A binder for this target has to satisfy two kinds of surface at once. The target is a cupin type-2 domain-containing protein from Bacteria, and the site in question mixes greasy patches, rich in proline, leucine and methionine, with charged side chains, several of them positive. A good partner needs nonpolar bulk in some places and well-placed charge or hydrogen bonding in others, often only a helical turn apart. The binder here is a 66-residue miniprotein that meets the site with two helices. Nothing was tested in the lab: the structures and the effects on binding are all a model's predictions.

Target sequence: MQQPDSSAVVRLGGIELTFLVDETQGSGDLVIFEFLVQPGARVPEPHYHRAVDEFVYGLEGTLTSTVNGEAHELKAGESLMIPRGVKHHHANLHDAPAKALVTLNPGSIGKRYFEEVREAMSDGPPDRTRIIEIMARYELVVL

Starting binder sequence: NELDELEKLLEDIMVDGFAWQVYYEEKAKKDKKNKKEYEKKAKKAKKIQDVAFKKYFKLQKIKKAQ

Folding the sequences together gives this model.
Amino acid sequence: MQQPDSSAVVRLGGIELTFLVDETQGSGDLVIFEFLVQPGARVPEPHYHRAVDEFVYGLEGTLTSTVNGEAHELKAGESLMIPRGVKHHHANLHDAPAKALVTLNPGSIGKRYFEEVREAMSDGPPDRTRIIEIMARYELVVL
Amino acid sequence: NELDELEKLLEDIMVDGFAWQVYYEEKAKKDKKNKKEYEKKAKKAKKIQDVAFKKYFKLQKIKKAQ
């Protein structure tokens, strides 16, 4: 059984991703992470993935996932399939932490993507152009 | 249309607010002398982000009603 270490964790503004499988493991076709969202935190940019499906399985608390403009309150044991091409975003609208298991298939949006985004926000004053360029390289579309 | 333009503006504000929040949180960890000032700036960035998100969420409901 594999346990994640500190190098498997990416933290951004009240969001924590703990990678259980990253894109360098196995065939690279699957990325799996635990997605911890503190009260009031969110993924800031609604977007869709051109090439990557996202599956979300609730573990703790309630994660509000908006898919094609429809909000879904995802509780423990509930799941949500977000096919490629479908605009979505995640937020915690509640006063307790929310946790979900997330899979991305194929694994082209993996730990490296999130590390690049974190670097773009923390290495120096944020540059929206740099963030957009990173998203474009990983085919996250923000129309 | 104006609703789509407003939606894009709110998305941009949310992203900018999040990015500045992250930046100032990291500065607070690294600069002990100015820690409290950076924490204040991070909280301000978060508040702007929260306001934009609240308006964004309401806008989604308005767009569906049309």

On the target, the nonpolar surface includes Leu12, Pro44, Pro46, Met121, Pro125 and Pro126. Around it sit the positive residues Arg42, Lys87 and Arg128, and the negative Glu45 and Glu70. The starting design was the first incumbent, and each trial changed the incumbent of the moment.

### Trial 1: tyrosine 56 to leucine

The variant with tyrosine 56 changed to leucine was predicted to be a weaker binder than the incumbent, which stayed in place. Tyr56, on the binder's second helix, lay against the target's Pro46. Leu56 kept no lasting contact with the target. A likely reason is that leucine lacks the broad aromatic ring that tyrosine offers to a proline.

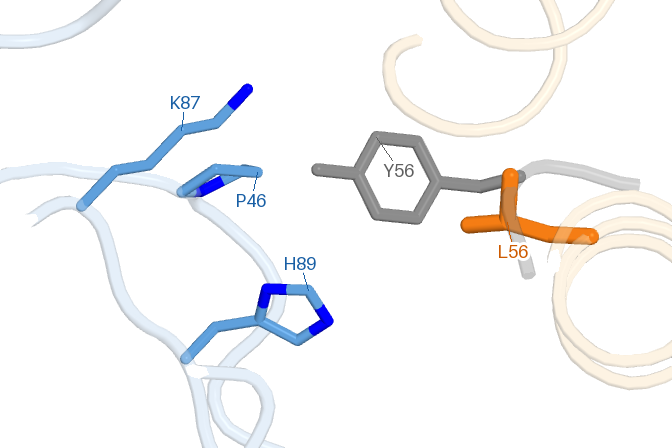
Tyrosine 56 to leucine, with the old side chain in gray, the new one in orange and target residues Pro46, Lys87 and His89 in blue. Dashes in these pictures mark polar contacts in a single prediction; the text counts only contacts that most of the models share.

### Trial 2: tyrosine 23 to tryptophan

Changing tyrosine 23 to tryptophan made the binder bind the target worse, by the model's estimate, so the mutation was dropped. Tyr23, on the first helix, touched the target's Ser122, Gly124, Pro125 and Pro126, and Trp23 touched the same four. Nearby, binder residue Glu26 lost Ser122 and Phe18 lost Gly13, while Met14 gained His89. The larger side chain may have disturbed its neighbors, though the contacts don't settle it.

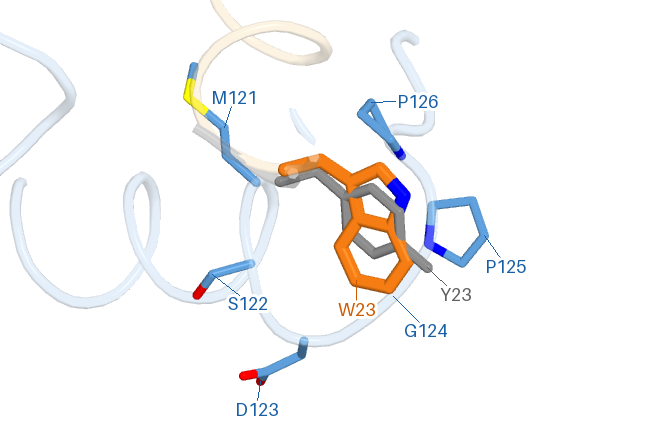
Tyrosine 23 to tryptophan, beside target residues Met121 to Pro126.

### Trial 3: lysine 46 to glutamate

With lysine 46 changed to glutamate, the design was predicted to underperform the incumbent by a wide margin, and the incumbent stood. Lys46, on the second helix, used its side chain to hydrogen-bond to the backbone of the target's Gly40, despite sitting near the like-charged Arg42. Glu46 lost that bond and made only marginal contact with Arg42. The inference is that the hydrogen bond mattered more than easing the repulsion.

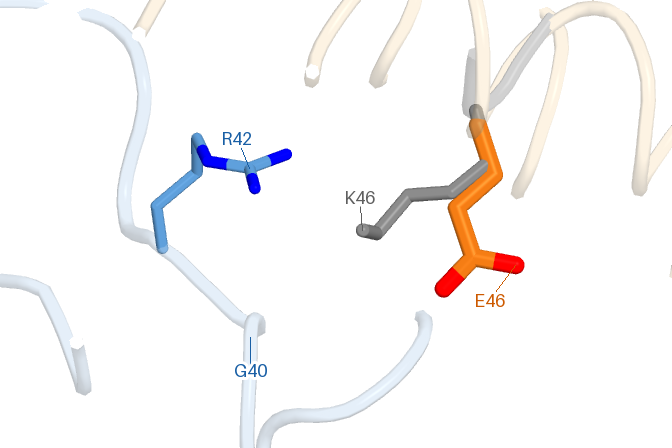
Lysine 46 to glutamate, near target residues Gly40 and Arg42.

### Trial 4: alanine 19 to glycine, with aspartate 50 to glutamate

The variant carrying alanine 19 to glycine and aspartate 50 to glutamate was predicted to be a much weaker binder than the incumbent, and was not kept. Ala19, on the first helix, rested on the target's Met121 and Pro126; Asp50, on the second, formed a salt bridge with Arg42. The model gave no reliable placement for either replacement. Glycine has no side chain with which to cover the nonpolar pair, but the trial can't separate the two mutations.

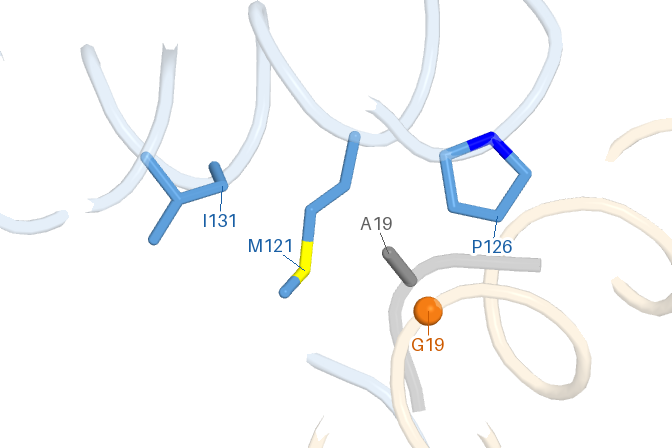
Alanine 19 to glycine, near target residues Met121, Pro126 and Ile131.

### Trial 5: aspartate 12 to arginine, with phenylalanine 53 to leucine

Together, aspartate 12 to arginine and phenylalanine 53 to leucine made the binder bind the target better, according to the model, and the pair became the incumbent. The contacts don't readily explain why. Asp12, on the first helix, had a salt bridge with the target's Arg128; Arg12 lay against that same residue despite the matching charge. On the second helix, Phe53 had touched Arg42, His89, Ala91 and Leu93, whereas Leu53 kept only His89. Elsewhere, binder residues Phe18, Lys46 and Gln49 gained contacts with Val43, Gly40 and Arg42 respectively. Which mutation helped remains unknown.

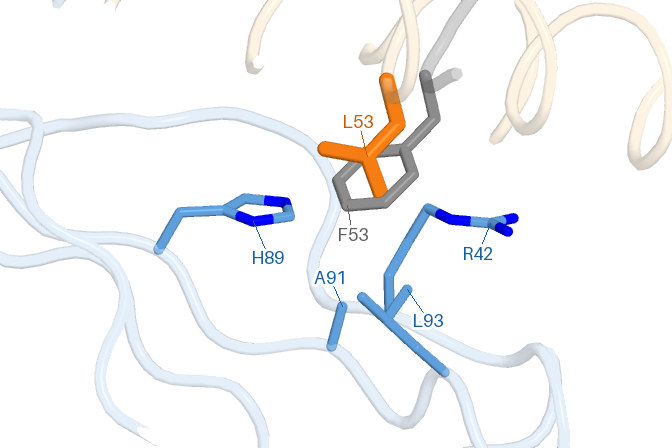
Phenylalanine 53 to leucine, near target residues Arg42, His89, Ala91 and Leu93.

### Trial 6: glutamine 49 to tyrosine, with aspartate 50 to tyrosine

The design with glutamine 49 and aspartate 50 both changed to tyrosine was predicted to fall far short of the incumbent, which was retained. These neighbors on the second helix both served the target's Arg42, Gln49 through a hydrogen bond and Asp50 through a salt bridge. Neither tyrosine could be placed with confidence. Tyrosine carries no negative charge to pair with arginine, a plausible part of the loss, although the two changes were never separated.

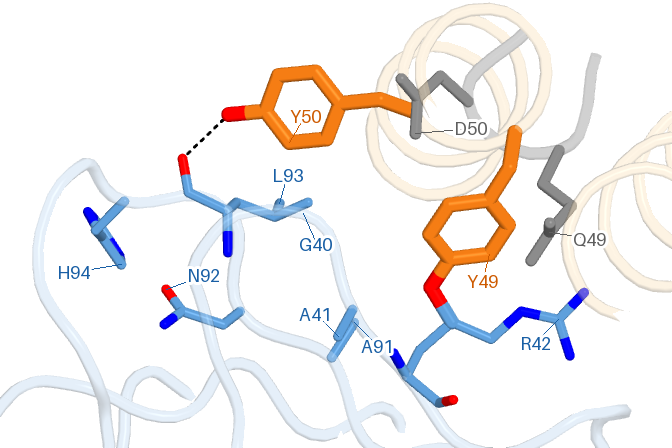
Glutamine 49 and aspartate 50 to tyrosine, near target residues Gly40 to Arg42 and Ala91 to His94.

### Trial 7: glutamate 7 to tryptophan, with tryptophan 20 to phenylalanine

The variant combining glutamate 7 to tryptophan and tryptophan 20 to phenylalanine was, by prediction, a far weaker binder than the incumbent, and it was set aside. Both positions are on the first helix. Glu7 had a salt bridge with the target's Lys87, and Trp20 covered Pro125 and Pro126. The new side chains had no dependable modelled positions. Tryptophan cannot replace glutamate's charge, and phenylalanine is smaller than tryptophan; either change could have contributed.

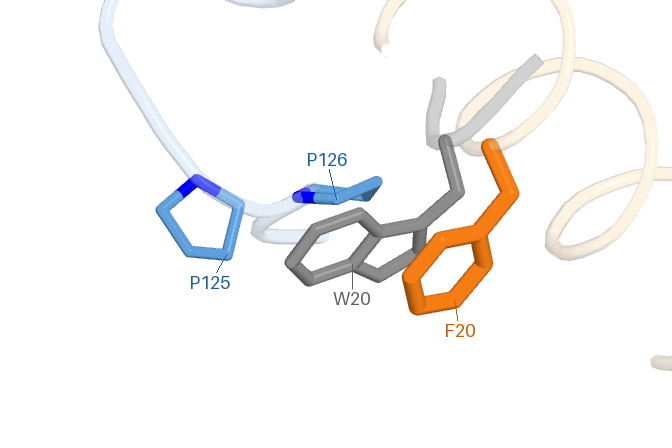
Tryptophan 20 to phenylalanine, near target residues Pro125 and Pro126.

### Trial 8: leucine 53 to glutamate

Changing leucine 53 to glutamate was predicted to make the binder bind the target much worse, so Leu53 stayed. Leu53 had rested on the target's His89. Glu53 turned to Arg42 instead and formed a salt bridge, while binder residues Phe18 and Val22 lost nonpolar contacts, with Val43 and Leu12 respectively. Arg42 already had Asp50 as a partner, so a second acid may have added too little to repay the loss.

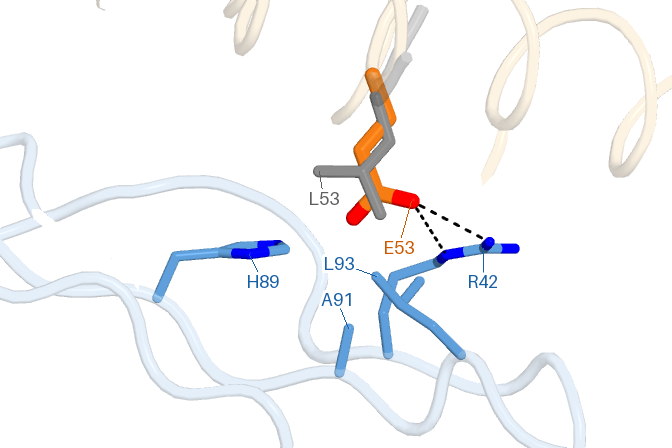
Leucine 53 to glutamate, near target residues Arg42, His89, Ala91 and Leu93.

### Trial 9: phenylalanine 18 to alanine

With phenylalanine 18 changed to alanine, the design was predicted to underperform the incumbent by a large margin and went no further. Phe18, on the first helix, reached the target's Leu12, Gly13, Val43, Pro44 and Met121. The model offered no trustworthy position for Ala18. Alanine is probably too small to fill the space that the aromatic ring occupied.

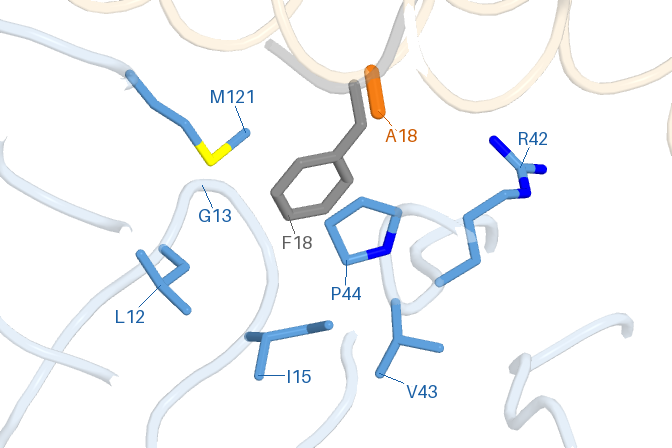
Phenylalanine 18 to alanine, near target residues Leu12, Val43, Pro44 and Met121.

### Trial 10: valine 22 to threonine, with glutamate 25 to arginine

The variant with valine 22 to threonine and glutamate 25 to arginine was expected to bind far more weakly than the incumbent, and was rejected. On the first helix, Thr22 kept Val22's contacts with the target's Leu12 and Met121, and both new side chains hydrogen-bonded to the backbone of Gly13. Yet binder residues Glu7 and Glu11 lost their salt bridges with Lys87. Those losses may have outweighed the new bonds, but neither mutation can be singled out.

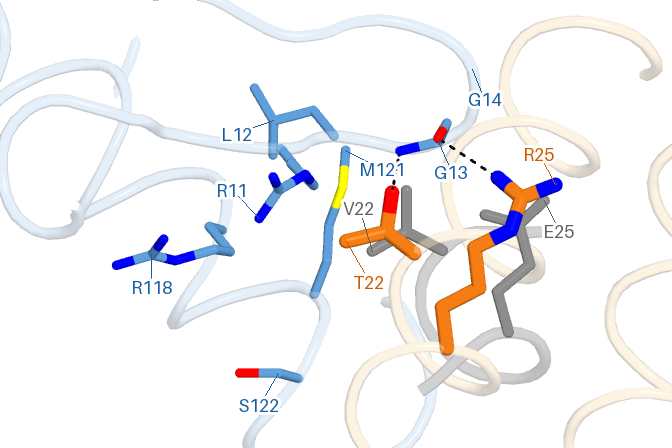
Valine 22 to threonine and glutamate 25 to arginine, near target residues Leu12, Gly13, Gly14 and Met121.

### Trial 11: tyrosine 23 to valine, with leucine 53 to isoleucine

Tyrosine 23 to valine plus leucine 53 to isoleucine made the binder bind the target much worse in the model's view, and the incumbent was unchanged. Tyr23 had covered the target's Ser122, Gly124, Pro125 and Pro126 from the first helix, and Leu53 had met His89 from the second. Neither new side chain was placed clearly. Valine has no aromatic ring to set against the prolines, which may matter, but the share owed to each mutation is unknown.

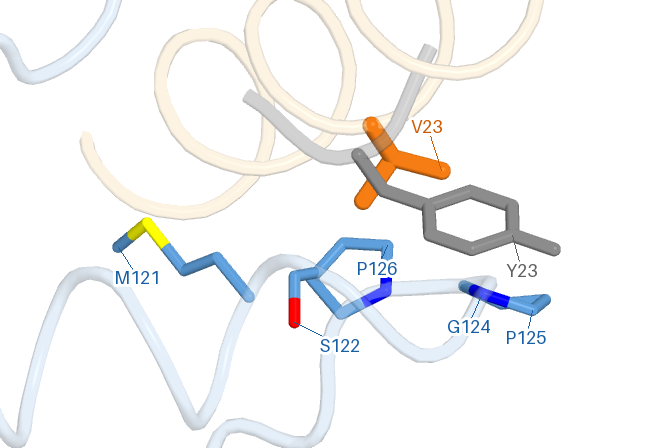
Tyrosine 23 to valine, near target residues Met121, Ser122, Gly124, Pro125 and Pro126.

### Trial 12: valine 15 to tryptophan

The design with valine 15 changed to tryptophan was predicted to do far worse than the incumbent, so Val15 remained. On the first helix, Val15 touched the target's Pro44 and Glu45. Trp15 kept both and added Met121, Pro126, Asp127, Arg128 and Ile131. Meanwhile, binder residue Met14 left Pro46 for Arg42, and Asp16 lost its salt bridge with Arg128. Tryptophan was probably too bulky here, gaining its contacts at its neighbors' expense.

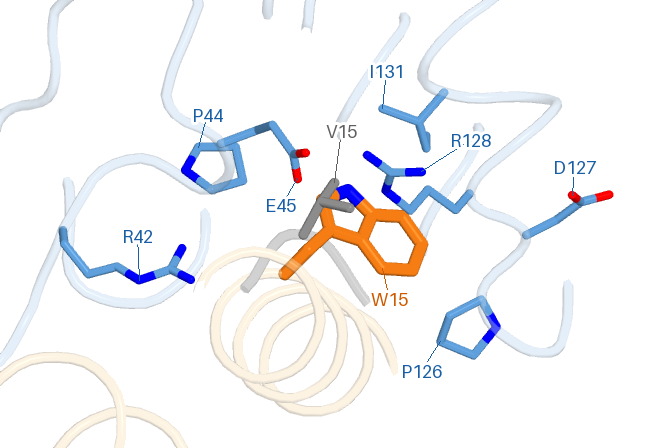
Valine 15 to tryptophan, near target residues Pro44, Glu45, Pro126, Arg128 and Ile131.

### Trial 13: phenylalanine 18 to methionine

The phenylalanine 18 to methionine variant was predicted to be a much weaker binder than the incumbent, and was discarded. Phe18 still held its place against the target's Leu12, Gly13, Val43, Pro44 and Met121, while Met18 had no well-defined position. Methionine is nonpolar and fairly large, so greasiness alone does not seem to be enough; the flat, rigid ring may be what matters.

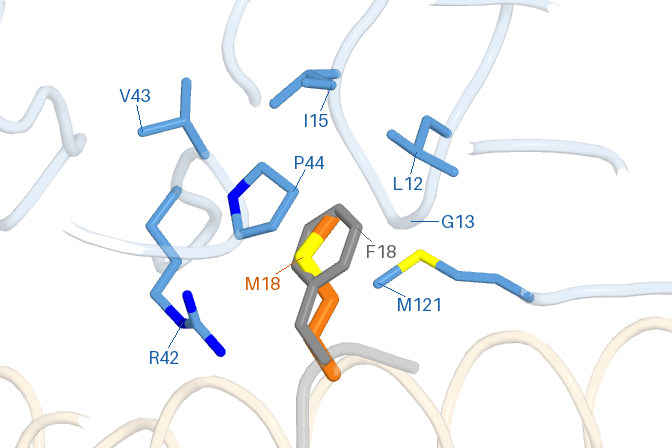
Phenylalanine 18 to methionine, near target residues Leu12, Val43, Pro44 and Met121.

### Trial 14: lysine 8 to phenylalanine, with phenylalanine 18 to histidine

Lysine 8 to phenylalanine and phenylalanine 18 to histidine together made the binder bind the target far worse, the model predicted, and neither was adopted. Both residues are on the first helix: Lys8 touched the target's Leu143, and Phe18 filled its usual nonpolar site. The modelled positions of both replacements were uncertain. Histidine is aromatic but more polar than phenylalanine, a possible mismatch, though Phe8 may share the blame.

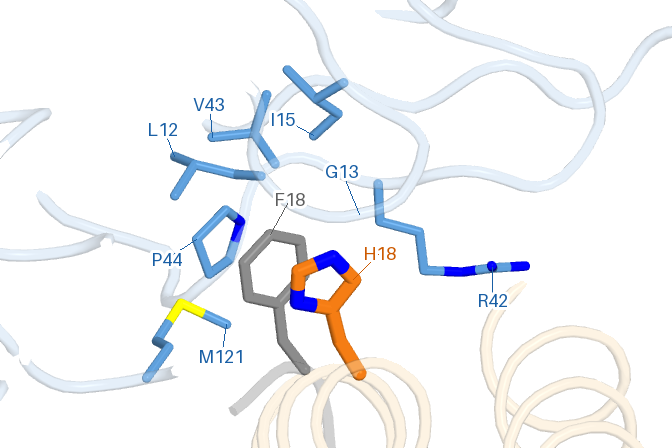
Phenylalanine 18 to histidine, near target residues Leu12, Val43, Pro44 and Met121.

### Trial 15: valine 15 to leucine

With valine 15 changed to leucine, the design was predicted to outperform the incumbent, and it took over that role. Val15 had touched the target's Pro44 and Glu45; Leu15 kept Glu45 and exchanged Pro44 for Ile131. Leucine is slightly larger than valine and still nonpolar, which may let it reach Ile131 without tryptophan's bulk.

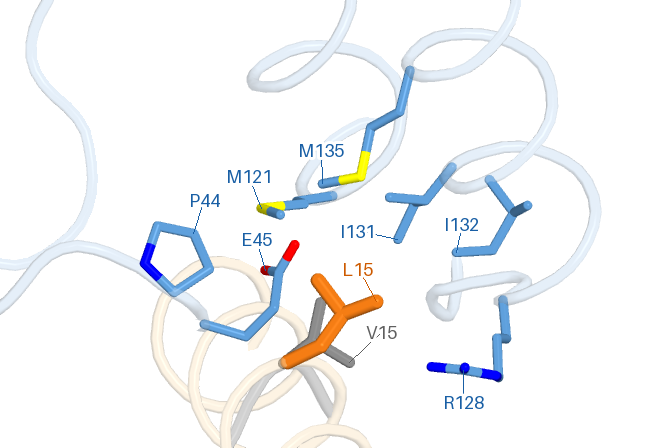
Valine 15 to leucine, near target residues Pro44, Glu45, Met121 and Ile131.

### Trial 16: glutamate 7 to lysine, with glutamate 26 to asparagine

The variant with glutamate 7 to lysine and glutamate 26 to asparagine was predicted to be a weaker binder than the incumbent, which kept its place. Both residues are on the first helix. Glu7 had a salt bridge with the target's Lys87, and Lys7 kept no stable contact. Asn26 still touched Ser122, as Glu26 had. Placing lysine near lysine replaces attraction with repulsion, a likely contributor, but the mutations were not tried apart.

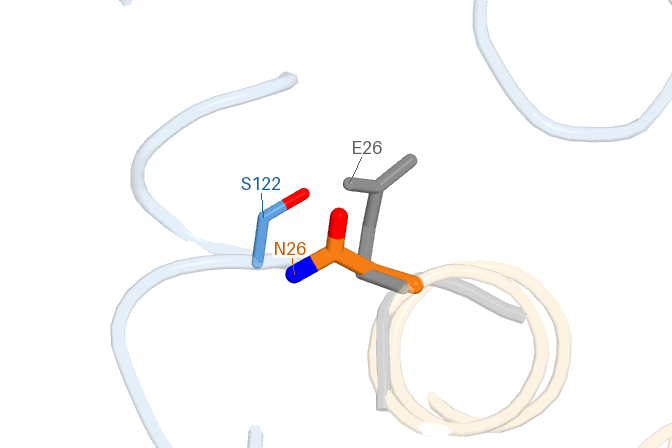
Glutamate 26 to asparagine, near target residue Ser122.

### The final design

The best design overall was the one from trial 15. It differs from the start by aspartate 12 to arginine, valine 15 to leucine and phenylalanine 53 to leucine, and it was predicted to bind far better than the starting design.

Final binder sequence: NELDELEKLLERIMLDGFAWQVYYEEKAKKDKKNKKEYEKKAKKAKKIQDVALKKYFKLQKIKKAQ

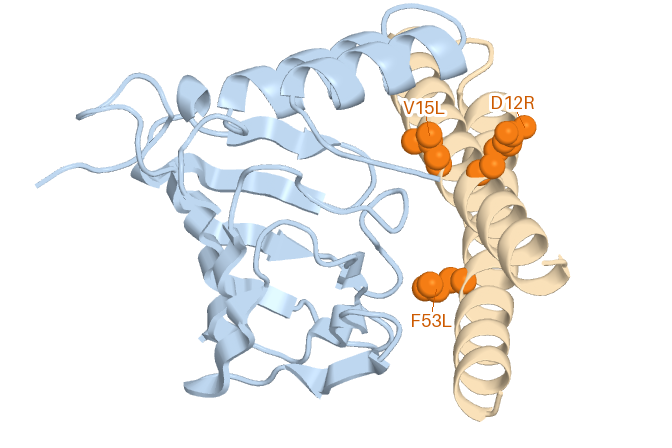
The whole final complex, with the target in pale blue, the binder in pale orange and the side chains that differ from the start as orange spheres.

### What this target wants from a binder

The predictions favor a nonpolar, aromatic core on the first helix. Position 18 is the clearest case: phenylalanine was favored over alanine and methionine, each tried alone, and over histidine in a pair. Position 15 favors a mid-sized nonpolar side chain, with leucine ahead of valine and tryptophan far behind. Tyrosine is favored at 23 and 56, and tryptophan at 20 looks worth keeping, though it was changed only alongside another residue.

Around that core, polar partners need to match the target. Lysine at 46 is favored for its hydrogen bond to Gly40. Glutamate at 7, facing Lys87, and glutamine 49 with aspartate 50, facing Arg42, also look valuable, but those positions were tested only in pairs. At 53, leucine is clearly favored over glutamate; its advantage over phenylalanine came together with arginine 12, so that credit stays shared.

The predictions advise against shrinking Phe18, forcing bulk into position 15 or swapping charges near Arg42 and Lys87. They also caution against judging a mutation by its new contacts alone: tryptophan 15 and glutamate 53 both gained some, and both were predicted to bind far worse.